Q: The target is the bacterial DNA-invertase Hin.

Target sequence: MTGQRIGYIRVSTFDQNPERQLEGVKVDRAFSDKASGKDVKRPQLEALISFARTGDTVVVHSMDRLARNLDDLRRIVQTLTQRGVHIEFVKEHLSFTGEDSPMANLMLSVMGALLQS

Starting minibinder: SRRIRRMVRRAVRAIAPFLRALAEDGSEEAARNLRRLRRRRRRIIDAFTPLYERQHRERRARGEPVDD

All structures and binding effects here are computed by a model rather than measured.

The first mutant carries I15V and F48I. Binder Ile15 touches target Val110 and Met111; binder Phe48 touches Leu106, Ser109, Val110 and Ala113. Is binding predicted to be better?

A: Yes, better, so this becomes the incumbent. Val15 adds target Met107, while Ile48 keeps only Ser109 and Val110. Smaller side chains may let both binder helices settle against this largely nonpolar target helix, though this mutant cannot divide the credit.

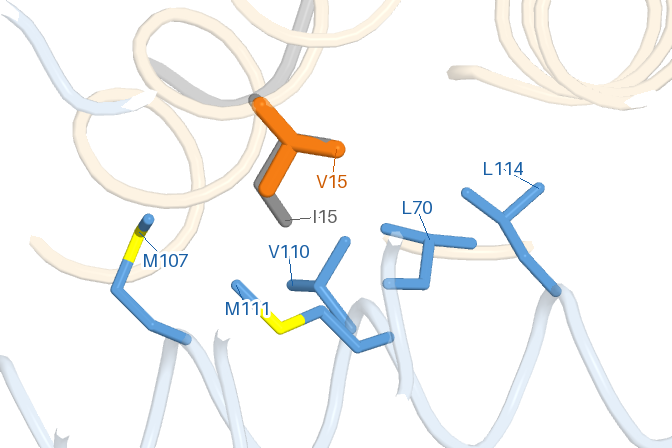
I15V near target Met107, Val110 and Met111, with the old side chain gray, the new one orange and target residues blue. In every panel, a dashed line is a polar contact in that particular model; a bond that most other predictions lack is treated as absent in the text.

Q: Binder Leu19 rests on target Leu70, and binder Tyr52 on Pro102 and Leu106. Does predicted binding survive L19R and Y52F intact?

A: No, it weakens greatly, and the model cannot place the binder reliably. Putting a charge beside Leu70 is a plausible cause, but losing the tyrosine hydroxyl may also matter.

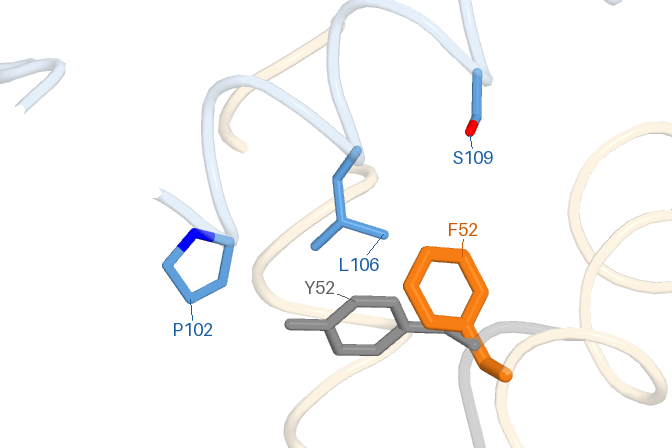
Y52F, overlaid on the earlier pose, near target Pro102, Leu106 and Ser109.

Q: Binder Arg36 hydrogen-bonds to the backbone of target Leu114, which binder Leu37 also touches. Do R36L and L37V improve predicted binding, or are they a liability?

A: They're a serious liability. Val37 still meets Leu114, but Leu36 only grazes target Ser117. A leucine side chain cannot donate a hydrogen bond, which may explain part of the loss.

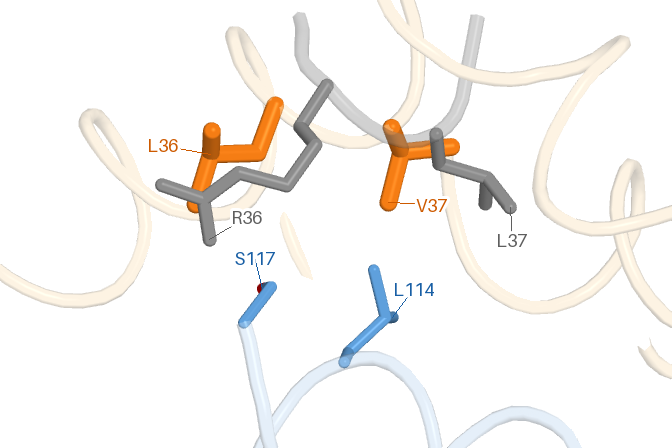
R36L and L37V beside target Leu114 and Ser117.

Q: Binder Phe18 nestles among target Met63, Asp64, Ala67, Asn69, Leu70 and Leu73; binder Ile44 touches Ala113 and Leu114. Are F18K and I44L likely to harm binding?

A: Yes, likely very harmful. The binder shifts: Lys18 finds no stable partner, Leu44 moves to target Met107, and binder Ala21, Leu22 and Leu37 lose contacts. A charged lysine probably suits the ring's largely nonpolar pocket poorly.

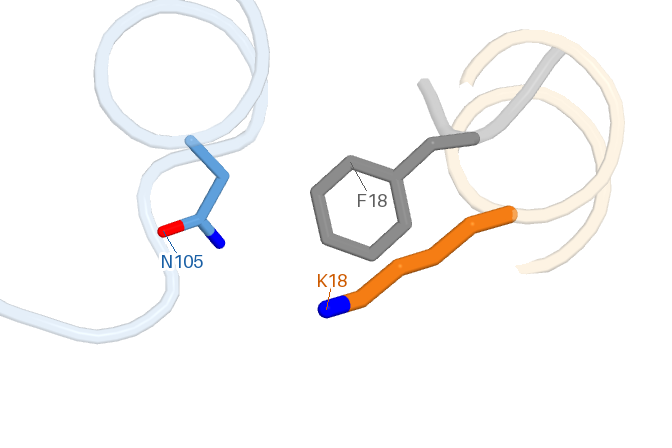
F18K near target Asn105, with the old binder overlaid on the new pose.

Q: F18M changes that same ring, and L22K replaces a binder leucine lying against target Arg68. True or false: relative to the incumbent, the pair would favor binding.

A: False; it is predicted to disfavor binding strongly, with no dependable pose. Methionine lacks the ring's flat, rigid shape, and lysine would bring positive charge near Arg68. Either could be responsible.

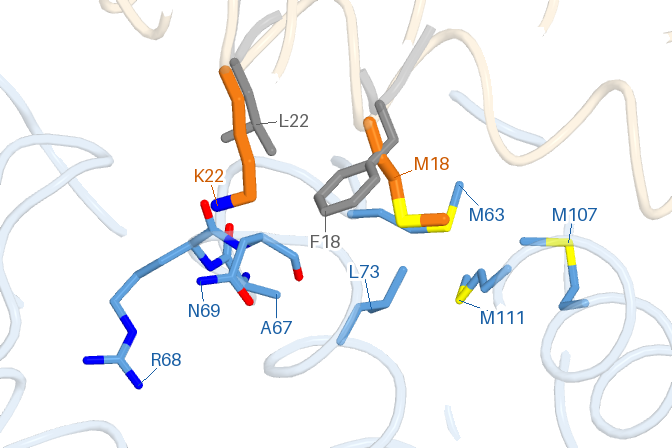
F18M and L22K, overlaid on the earlier pose, near target Met63, Ala67, Arg68 and Leu73.

Q: Binder Arg59 just brushes target Asp100, while Phe18 occupies its pocket. Does the model have the binder binding better with F18L and R59A?

A: No, worse. Leu18 keeps only target Met63 and Leu73, and Ala59 has no lasting contact. Binder Ser27 and Glu29 gain hydrogen bonds, but Leu22 leaves target Arg68 and binder Asp25 nears the like-charged target Asp64. Leucine seems to underfill the pocket.

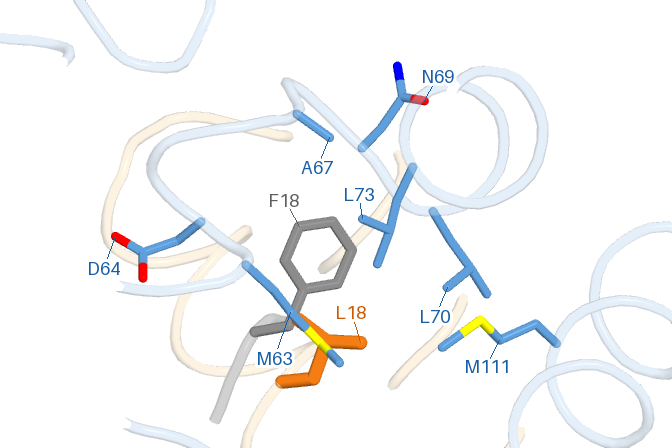
F18L among target Met63, Asp64, Leu70 and Leu73.

Q: Binder Asn33 lightly touches target Leu70 and Leu114, and binder Arg40 hydrogen-bonds to Ser117. Is binding expected to survive N33Q and R40N intact?

A: No, it weakens. Gln33 sits more firmly on Leu70, but Asn40 loses touch with the target. Asparagine is probably too short to replace arginine's hydrogen bond.

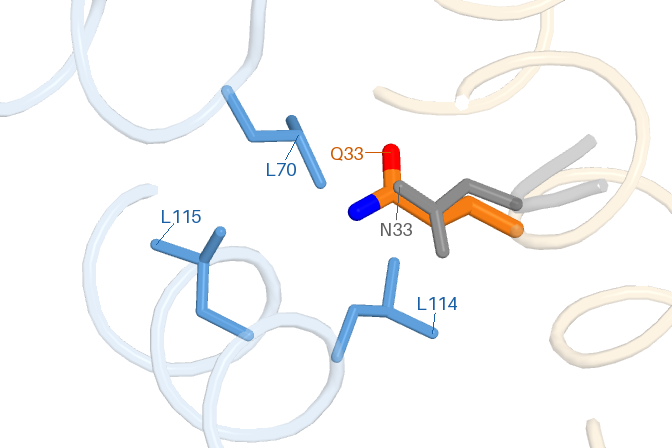
N33Q near target Leu70, Leu114 and Leu115.

Q: Next are F18S, in the pocket by target Met63, and I44A, where the binder meets Ala113 and Leu114. Do they improve modelled binding, or are they a liability?

A: They're a major liability, leaving the binder's placement uncertain. Both edits remove nonpolar bulk, presumably leaving too little to bury against the target.

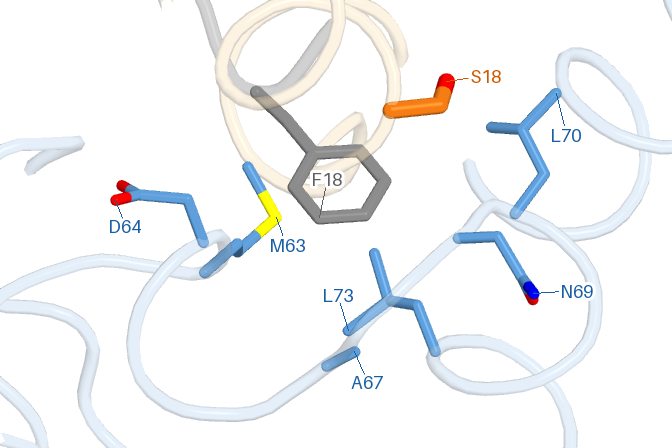
F18S, overlaid on the earlier pose, among target Met63, Asp64, Leu70 and Leu73.

Q: Binder His56 and Ala61, on the second helix, make no consistent target contact. Are H56L and A61E likely to be harmful to binding?

A: No, likely beneficial, and the incumbent now includes both. Neither new residue engages the target, although binder Arg36 gains a hydrogen bond to target Ser117 and binder Ile44 reaches Val110. The effect may be indirect, perhaps through a steadier helix.

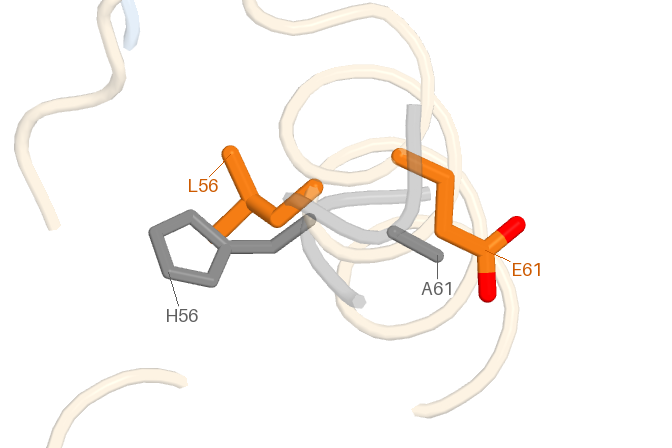
H56L and A61E, with no target residue close enough to draw.

Q: Binder Ala21 sits against target Asp64, and Arg40 bonds to target Ser117. True or false: A21G with R40E would favor binding over the incumbent.

A: False; predicted binding drops sharply. Gly21 scarcely reaches Asp64, Glu40 has no steady partner, and binder Ile44 loses target Val110, Ala113 and Leu114. Glycine may loosen the first helix, while glutamate, like asparagine earlier, fails to keep the Ser117 bond.

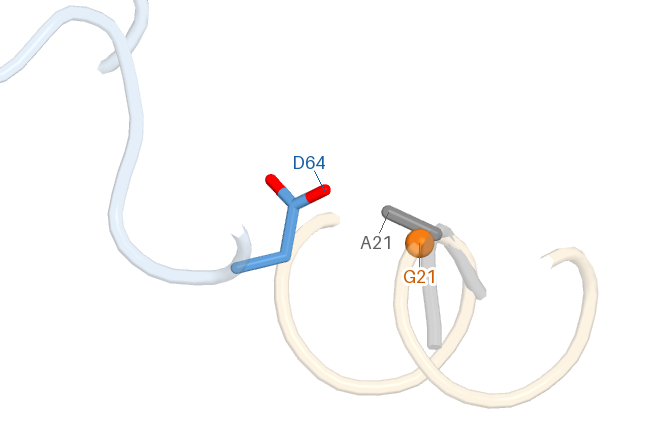
A21G beside target Asp64.

Q: Binder Phe18 lies by target Met63 and Leu73, and binder Leu37 against Leu114. Is binding computed to be better with F18L and L37I?

A: No, far worse, and no convincing pose emerges. F18L does less harm in its earlier pairing, so isoleucine's branching near the backbone may add to the cost, though the background also differs.

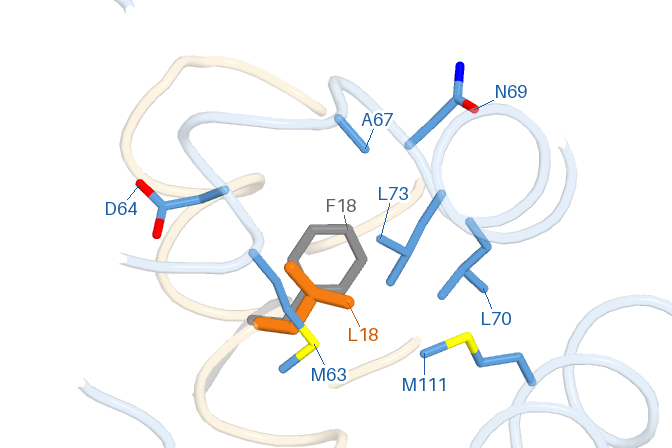
F18L, overlaid on the earlier pose, near target Met63, Leu70 and Leu73.

Q: Binder Arg10 leans on target Met103. Does predicted binding survive R10L intact?

A: Yes, intact, but without a gain the incumbent stays. Leu10 only skims Met103, and binder Arg36 loses its bond to target Ser117. Neither interaction appears decisive.

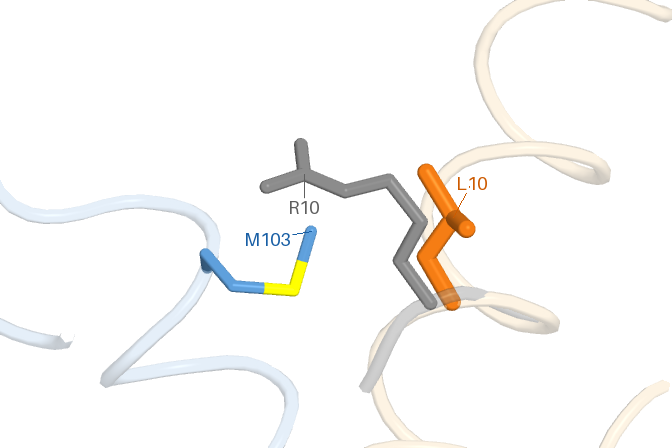
R10L beside target Met103.

Q: Binder Ile48 touches target Ser109 and Val110. Does I48F, restoring the original residue, improve predicted binding, or is it a liability?

A: It's a large liability. The ring regains target Leu106 and Ala113, but binder Met7 loses Leu106, Val15 loses Val110, and Arg40 loses Ser117. Binder Glu64 also approaches the like-charged target Asp100. The extra bulk probably props the binder out of its better fit, so more contact at one position can cost the whole interface.

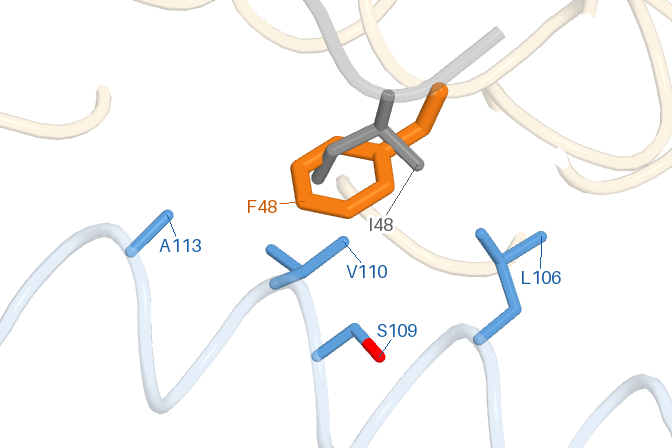
I48F against target Leu106, Ser109, Val110 and Ala113.

Q: Binder Tyr52 lies on target Leu106, and Phe18 sits in the pocket by target Met63. Are F18I and Y52E likely to harm binding?

A: Yes, likely very harmful. Ile18 retains only Met63, while Glu52 still touches Leu106. Binder Arg40 and Ile44 also lose contacts. An underfilled pocket and a charge against leucine could both contribute.

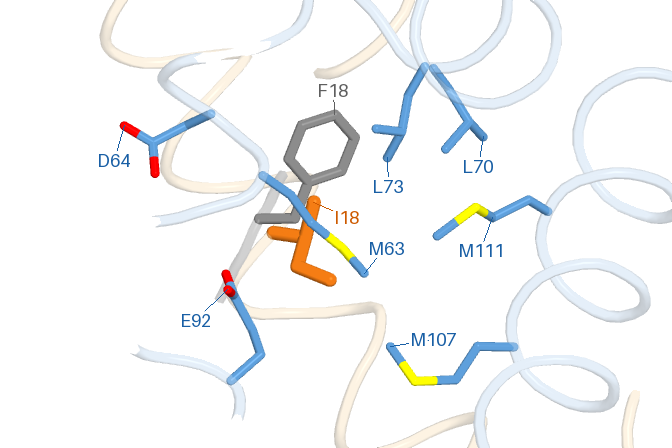
F18I near target Met63, Asp64, Leu70 and Leu73.

Q: Binder Pro17, in the first helix, has no regular target contact. True or false: relative to the incumbent, P17L would favor binding.

A: True, by the prediction, and this mutant becomes the incumbent. Leu17 also stays clear of the target, and binder Arg36 loses its Ser117 bond, so contacts do not explain the gain. Proline lacks the backbone hydrogen that helices use for bonding, so leucine may steady the helix just before Phe18.

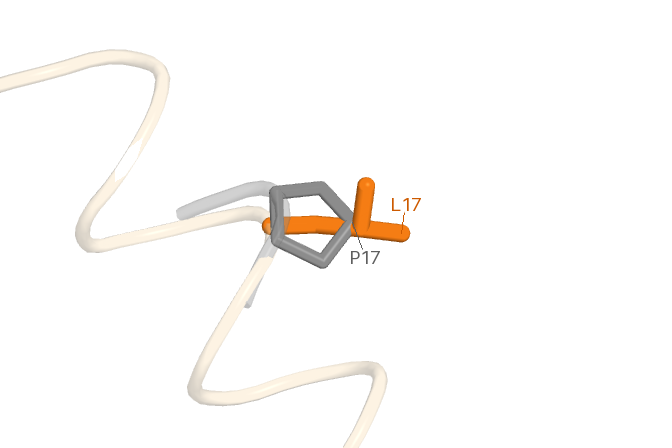
P17L, with no target residue near enough to show.

Q: Binder Leu19 touches target Leu70, and binder Leu22 touches Asp64 and Arg68. Is the binder expected to bind better with L19Q and L22R?

A: No, much worse. Arg22 hydrogen-bonds to the backbone of target Arg68 and meets Asn69, but Gln19 hardly reaches Leu70, which binder Asn33 also leaves. The new bond apparently cannot repay the lost nonpolar cover.

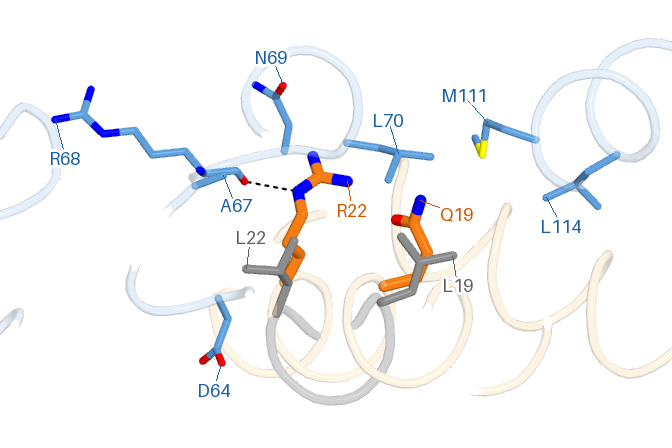
L19Q and L22R near target Asp64, Arg68, Asn69 and Leu70.

Q: Which design comes out best, and what does this target want?

A: The best carries I15V, P17L, F48I, H56L and A61E, and is predicted to bind far better than the start, with a confidently modelled interface.

Final sequence: SRRIRRMVRRAVRAVALFLRALAEDGSEEAARNLRRLRRRRRRIIDAITPLYERQLRERRERGEPVDD

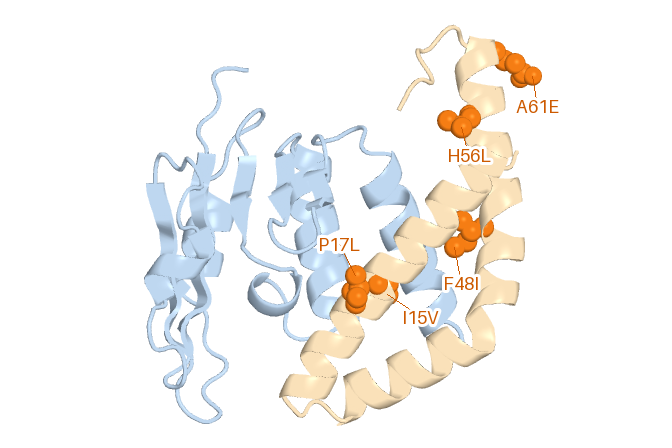
The final complex, with the target pale blue, the binder pale orange and side chains that differ from the start as orange spheres.

The predictions favor close, nonpolar packing along the target helix from Leu106 to Leu114, supplied by binder Met7, Val8, Ala11, Val12, Val15, Leu37, Ile44, Ile48 and Tyr52. At position 48, isoleucine is preferred to the bulkier phenylalanine.

They also favor binder Phe18 in the pocket around target Met63 and Leu73, flanked by Leu19, Ala21 and Leu22, and long hydrogen-bond donors, Arg36 and Arg40, toward the target's C-terminal end. Support for these choices comes from paired edits, so individual contributions remain uncertain. Position 10 tolerates leucine, and helix-friendly residues off the interface, especially Leu17, appear helpful.

The predictions argue against replacing the ring at 18, putting polar or charged side chains at 19 and 22, shortening the arginines at 36 and 40, or adding bulk at 48.